Designing a minibinder against a DUF1698 domain-containing protein

A site that mixes acidic and aromatic residues poses a chemical problem. Burying a carboxylate costs hydration that a polar partner must repay, while exposed rings favor nonpolar cover, and a binder has to offer both in the right places. Our target is a DUF1698 domain-containing protein from Pseudomonadota, possibly one domain of it, and our binder has 64 residues.

Target sequence: MSQWTSHGLPERMDGLSFVDVGCWEGDICAEAVARGAASVLGIDYCTSPDLERTLSTSSFDFIQLDLLSEKALQLPEFDIVHSAGVLYHVENPLSFLYRLRKLCRFGGSIYVETTVAIGPTQEPVMLFHPRDSFDANPSNWWSPNEPCLIAMIEEVGLLDIEVTSRPECPSETKDFTMSRICVRGRVANTPTSISQKMLPRRPSYMPIAAGKGSRRPGGQP

Starting binder: FRPGYMLRPFLGYPGVSPHSPLVQEIFRQVRKLEEAKRRGASKEEIEAIKAELRRLFRELFELM

Backbone model:
Amino acid sequence: MSQWTSHGLPERMDGLSFVDVGCWEGDICAEAVARGAASVLGIDYCTSPDLERTLSTSSFDFIQLDLLSEKALQLPEFDIVHSAGVLYHVENPLSFLYRLRKLCRFGGSIYVETTVAIGPTQEPVMLFHPRDSFDANPSNWWSPNEPCLIAMIEEVGLLDIEVTSRPECPSETKDFTMSRICVRGRVANTPTSISQKMLPRRPSYMPIAAGKGSRRPGGQP
Amino acid sequence: FRPGYMLRPFLGYPGVSPHSPLVQEIFRQVRKLEEAKRRGASKEEIEAIKAELRRLFRELFELM
């Protein structure tokens, strides 16, 4: 089963735009092209040595860019946003999810693949893996459990959340077991109060744009 | 195998380059570990790969 199919990506991409954040060798970008995508962008922090080989046989764009950088705010929007193998390497996974949301057009979908902690609680929790405790890799910082991941995806304003790839769950264990998960969420078809309701959660903060910097509080992003 | 963000915390330090032999060897060993786990390799083989990764990351941190 291909990664495309296992993540639950659409069988056909005809007329759709696609971005893969953390694309590495560009294999998923090439698959989007083969499935009829109208435009395809690969983004990564580092360049894979094998990217040029993929580009020699497939027509997609690539940008070496940190999605968390200020430059990334100028990227266009896409119908389908995919990111695999990134979330647990960044200091602030919630900020990364907001950046994926920003790339996604109204009515579009976001696919996030990450490590997941399978364990004894259904409370939303996220493990921090100190030092080299996870796979001997000190950049493997995070493993949310499934409730936590879904809650974070809801927090950034996504709807109709579906787990498209779920690992087997050894529910009787006292310890956490790390595995992989892919989750899809959808952006509303139009700007709606649902998305705005998911953003303001702490009314103890000053109201946004209470006459300070904009005549349109919560204006267009 | 998508290691591109793996080095994001580290590439801002002088002497750390994604193109260096050290970083390229780290990428190779991470891929090796993922493959070994996928095919159900023995605990001994997996721990040997992890030991090599710990050595390589220790060397990387000495550049930071």

The structures are computed, and every statement about binding is a prediction from a modeled interface rather than a measurement.

The binder meets the target with an N-terminal loop and two helices. Each design edits the template, meaning the best design so far, and is compared with it. Edits always refer to the binder, and the partners they contact belong to the target.

1. With R31W, L33F and F57A, predicted affinity decreases. In the first helix, Arg31 gives up its salt bridge to target Glu25, and tryptophan finds no lasting partner. Phe33 rests against Asp135 as leucine does. In the second helix, Ala57 keeps target Pro138 but loses Asn137. Either loss could matter, and the starting binder remains the template.

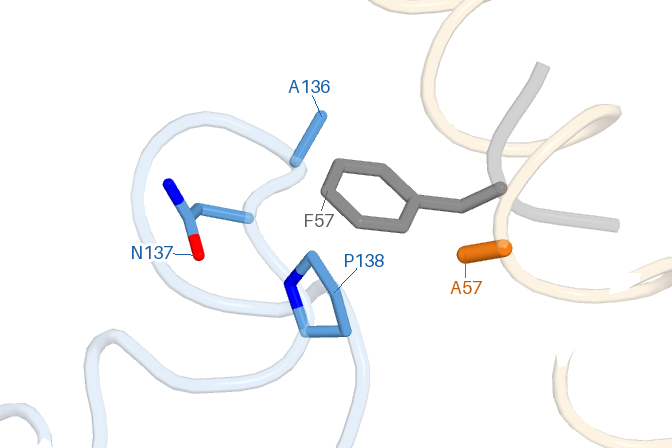
F57A beside target Ala136, Asn137 and Pro138, with the old side chain gray, the new one orange and target residues blue. Here and below, any dashes link polar atoms that lie close in one sampled model; some don't hold up in repeat predictions, and the text doesn't count them.

2. The loop edits G4P, M6F and P9L give a far poorer predicted binder. Pro4 presses against target Trp24, Asp44 and Cys46, which glycine only grazes. Phe6 keeps His89 but loses Asn137, and Leu9 retains Trp141. Binder Arg2 also loses its hydrogen bond to target Gln3. The loop may be strained, though no single edit can be blamed.

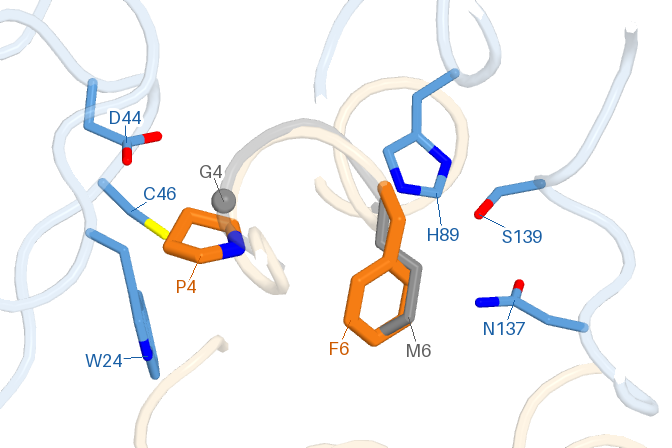
M6F and G4P with target Trp24, Asp44, Cys46, His89, Asn137 and Ser139.

3. Combining P3V, Y5I and K50Y has a strongly negative predicted effect. Val3 still meets target Trp24, and Tyr50 adds a hydrogen bond to Asp135. Ile5, however, loses tyrosine's contact with Asp44 and its hydrogen bond to the Leu67 backbone. The shorter side chain plausibly underfills this spot, but the edits are not separated.

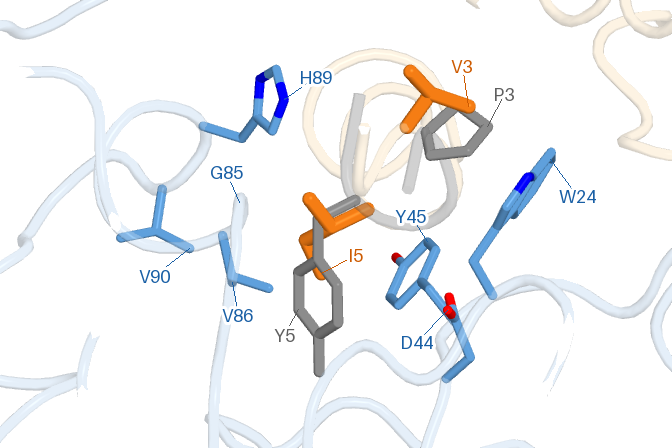
Y5I and P3V with target Trp24, Asp44, Tyr45, Val86 and His89.

4. The design carrying F1L, R2K and R8Y comes out behind in the prediction. Leu1 moves from target Trp24 to Arg180. Lys2 keeps the salt bridge to Asp20 but loses arginine's links to Gln3, Asp27 and the Gly22 backbone. Neutral Tyr8 forfeits the salt bridges to Asp66 and Glu91. Arginine's broad, charged guanidinium can serve several partners at once, which may be what is missed.

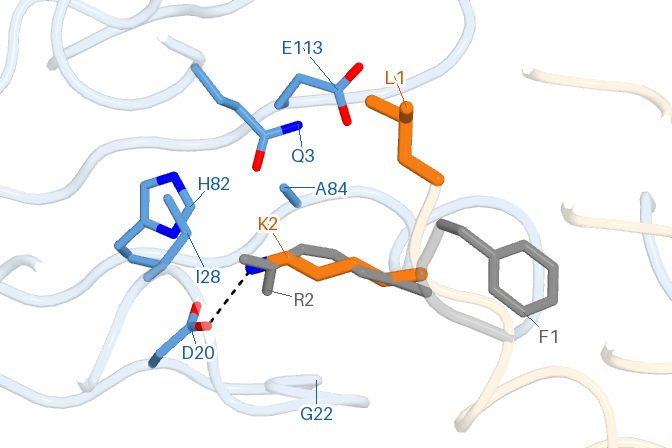
R2K and F1L with target Gln3, Asp20, Gly22 and Ala84.

5. M6F alone sharply reduces predicted binding. Like methionine, phenylalanine touches target His89 and Asn137, and the backbone hydrogen bond to Ser139 survives. The contacts do not explain the drop; perhaps a rigid ring fits less well than a flexible chain.

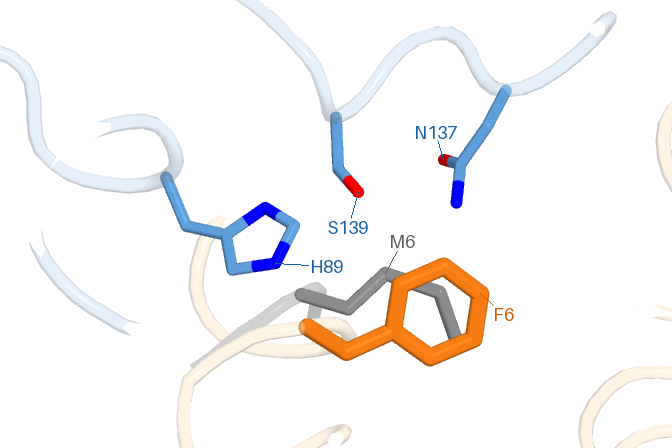
M6F among target His89, Asn137 and Ser139.

6. For F57L, the predicted effect is negative. Phenylalanine lies against target Asn137 and Pro138, whereas leucine only brushes this loop. Aromatic rings sit well against proline, and the result suggests that a smaller nonpolar group, like the earlier alanine, covers too little.

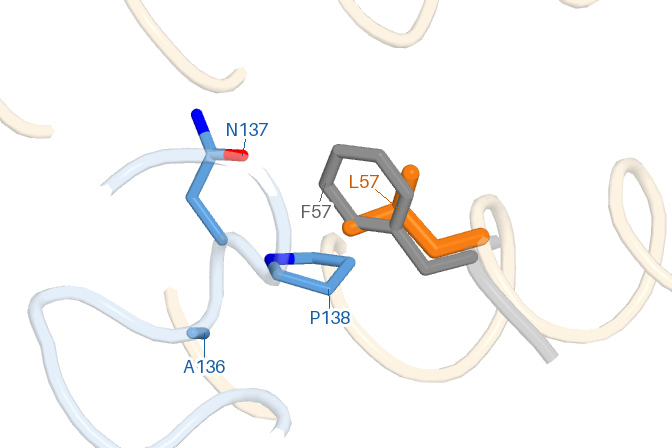
F57L next to target Ala136, Asn137 and Pro138.

7. F61T leaves predicted binding essentially unchanged. One helical turn beyond Phe57, binder Phe61 also touches target Pro138, and threonine gives up that contact. This second ring appears dispensable, but with no gain the template keeps it.

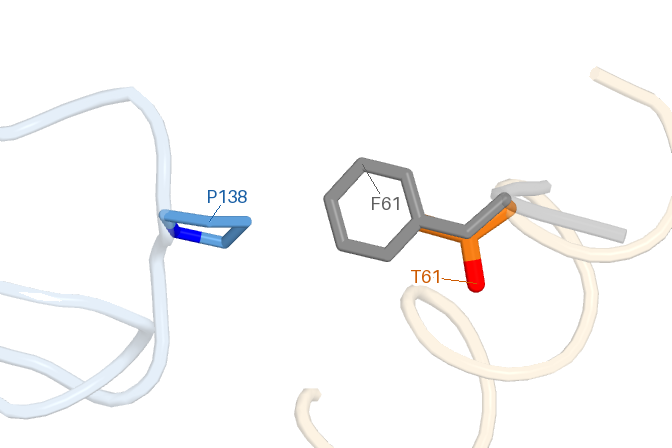
F61T near target Pro138.

8. Predicted affinity decreases with Y5W, L11V and R54E. Trp5 reaches additional target residues, including Val90 and Phe96, but loses the hydrogen bond to Leu67. Val11 stays against Tyr45. In the second helix, Glu54 turns a salt bridge with target Asp132 into a meeting of negative charges, a likely though unisolated penalty.

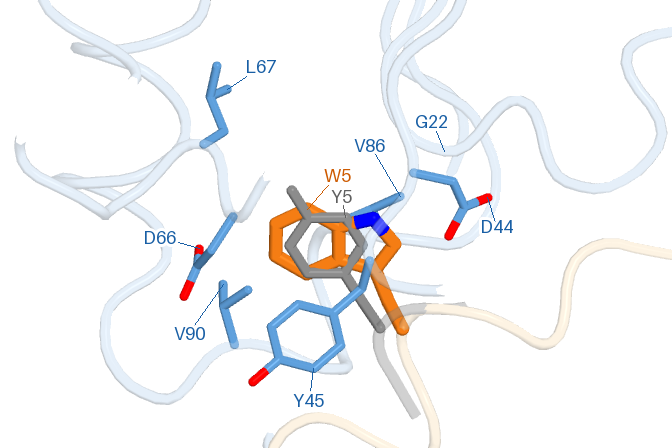
Y5W with target Asp44, Tyr45, Asp66, Leu67, Val86 and Val90.

9. With Y5W, P9F and F27L, predicted binding is about the same. Trp5 again trades its position's hydrogen bond for wider nonpolar contact. Phe9 adds target Pro138 and Ser139 to Trp141, while Leu27 in the first helix scarcely reaches Trp24. Tryptophan is thus tolerated in this company, although gains and losses may cancel. The template is unchanged.

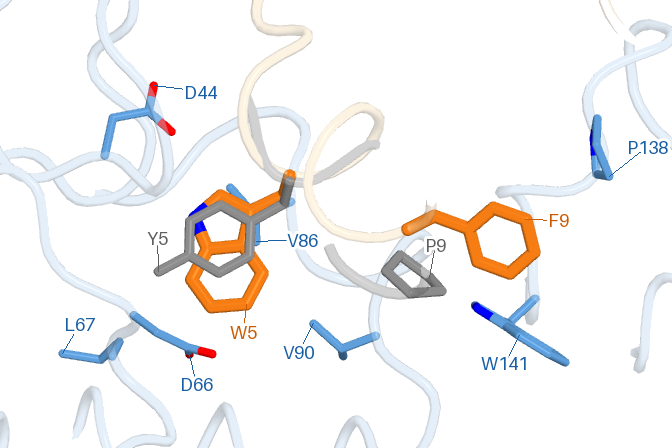
Y5W and P9F with target Asp66, Leu67, Val86, Val90, Pro138 and Trp141.

10. G4Y, M6K and F10S together fall far behind in the prediction, and the binder shifts on the target. Tyr4 makes only glancing contact with Tyr45. Lys6 loses His89, Asn137 and the backbone hydrogen bond to Ser139, and Ser10 has no stable partner. Added bulk, added charge and a lost ring could each unsettle the loop.

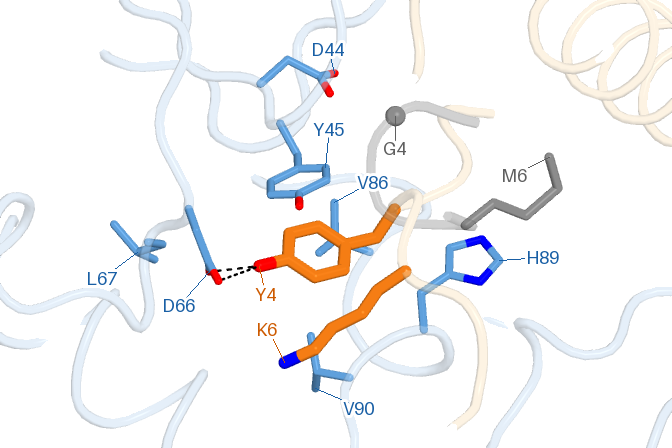
G4Y and M6K with target Asp44, Tyr45, Val86 and His89.

11. F27I makes a better predicted binder. Both side chains touch target Trp24, which leucine here hardly does. Binder Tyr5 gains contact with Gly22 and Pro9 with Ser139, while Phe1 drifts from Trp24. Isoleucine's branching may let the loop settle better, though the contacts give no clear cause. This design becomes the template.

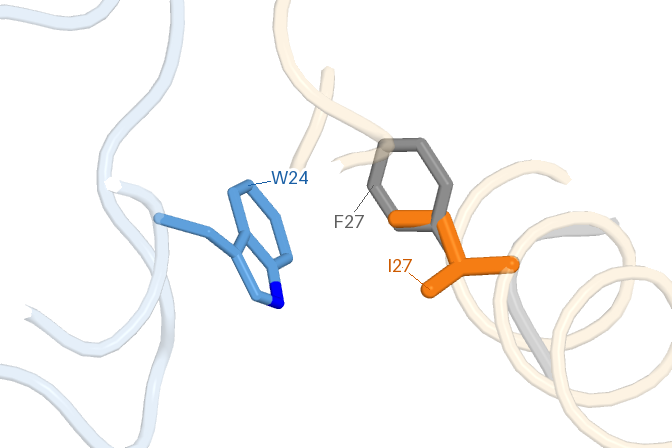
F27I beside target Trp24.

12. Predicted binding is greatly reduced by R2I, R8W and F57L. The model cannot place this binder reliably, so new contacts cannot be read. The edits remove the arginines that pair with target Asp20, Asp66 and Glu91, along with the ring against Pro138, and these losses plausibly compound.

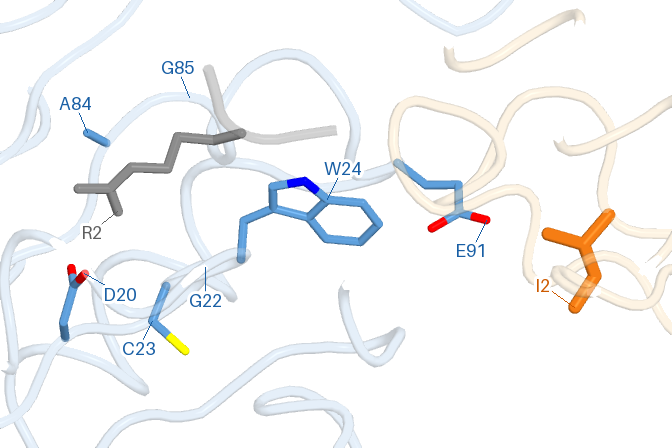
R2I, with the variant laid onto the template's pose, near target Asp20, Gly22, Cys23 and Ala84.

13. R2H, P3Y and F10V yield a much poorer predicted binder. His2 hydrogen-bonds to the target Gly85 backbone but abandons Gln3, Asp20 and Gly22. Tyr3 keeps Trp24, and Val10 lets go of Ser139. Histidine is shorter than arginine and mostly neutral, so the lost salt bridge is a reasonable suspect.

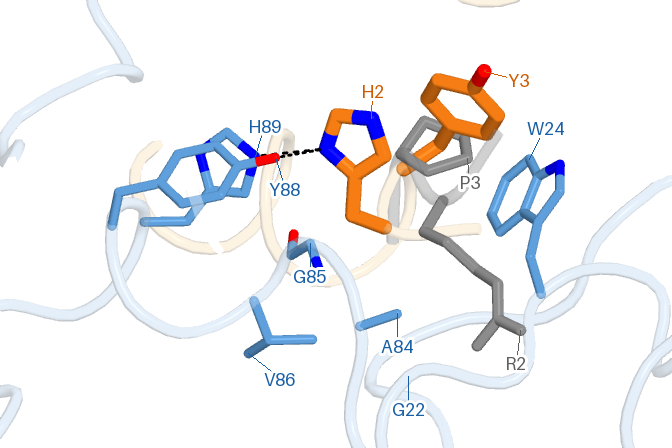
R2H and P3Y with target Gly22, Trp24, Ala84 and Gly85.

14. G4L alone has a large negative predicted effect. Unlike glycine, leucine sits firmly against target Trp24, Asp44, Cys46 and Thr47, and its backbone hydrogen-bonds to Asp44. Yet binder Tyr5 loses His89. The loop probably needs glycine's small size or backbone freedom, so more contact need not mean a better fit.

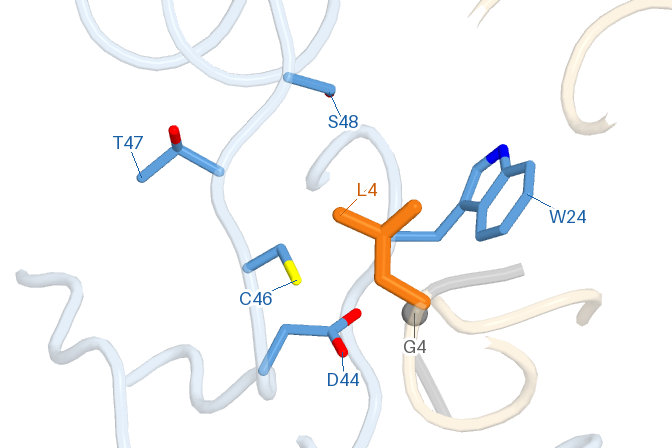
G4L among target Trp24, Asp44, Cys46, Thr47 and Ser48.

15. Under F1M, P3F and K50L, predicted affinity increases. Met1 is as marginal as the phenylalanine it replaces, and Phe3 takes over proline's contact with target Trp24. Leu50 extends lysine's contact with Ala136 to Asp135. Binder Arg2 gains Trp24 and Tyr5 a hydrogen bond to Asp66, although binder Glu34 nears the like-charged Asp135. Fuller nonpolar cover may help, but credit stays with the set, and all three edits enter the template.

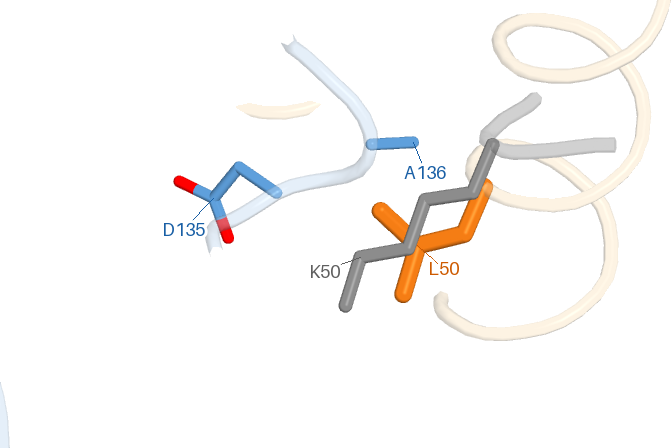
K50L beside target Asp135 and Ala136.

16. With R2N, G4H and R8K, predicted binding drops steeply. Asn2 and His4 both hydrogen-bond to target Asp44, but the salt bridge from position 2 to Asp20 is gone. Lys8 keeps its salt bridge to Asp66 and loses the one to Glu91. The new polar contacts seem not to repay lost ion pairs and a side chain at position 4.

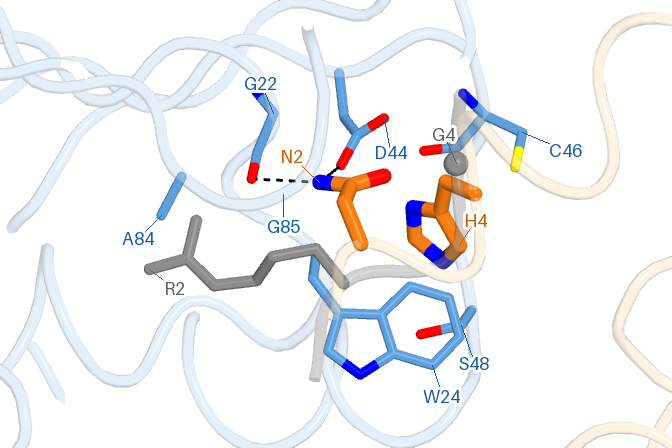
R2N and G4H with target Gly22, Trp24, Asp44, Cys46 and Gly85.

The best predicted binder overall is design 15, which carries F1M, P3F, F27I and K50L and has a confidently modeled interface.

Final binder: MRFGYMLRPFLGYPGVSPHSPLVQEIIRQVRKLEEAKRRGASKEEIEAILAELRRLFRELFELM

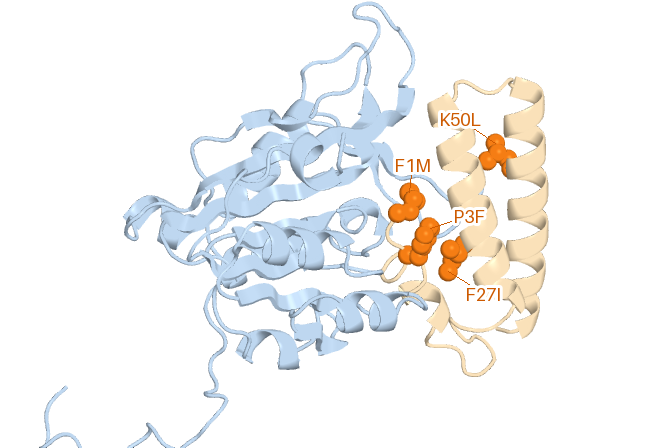
The final complex, with the target pale blue, the binder pale orange and side chains that differ from the start as orange spheres.

What does this target want? The predictions favor an interface led by the binder's N-terminal loop. Arg2 pairs with target Asp20, and Arg8 with Asp66 and Glu91; every design replacing either does worse, though always alongside other edits. Single edits support glycine at position 4 and methionine at 6. Position 5 appears to suit a large aromatic residue against target Tyr45, Val86 and His89, with tyrosine also supplying hydrogen bonds.

On the helices, the predictions favor isoleucine at 27 against target Trp24 and phenylalanine at 57 against Asn137 and Pro138, while position 61 is permissive. Phe3 and Leu50 are supported only as part of a set. They weigh against a side chain at 4, a ring at 6 and a smaller residue at 57, and, less directly, against removing or reversing the positive charges that face the target's acidic residues.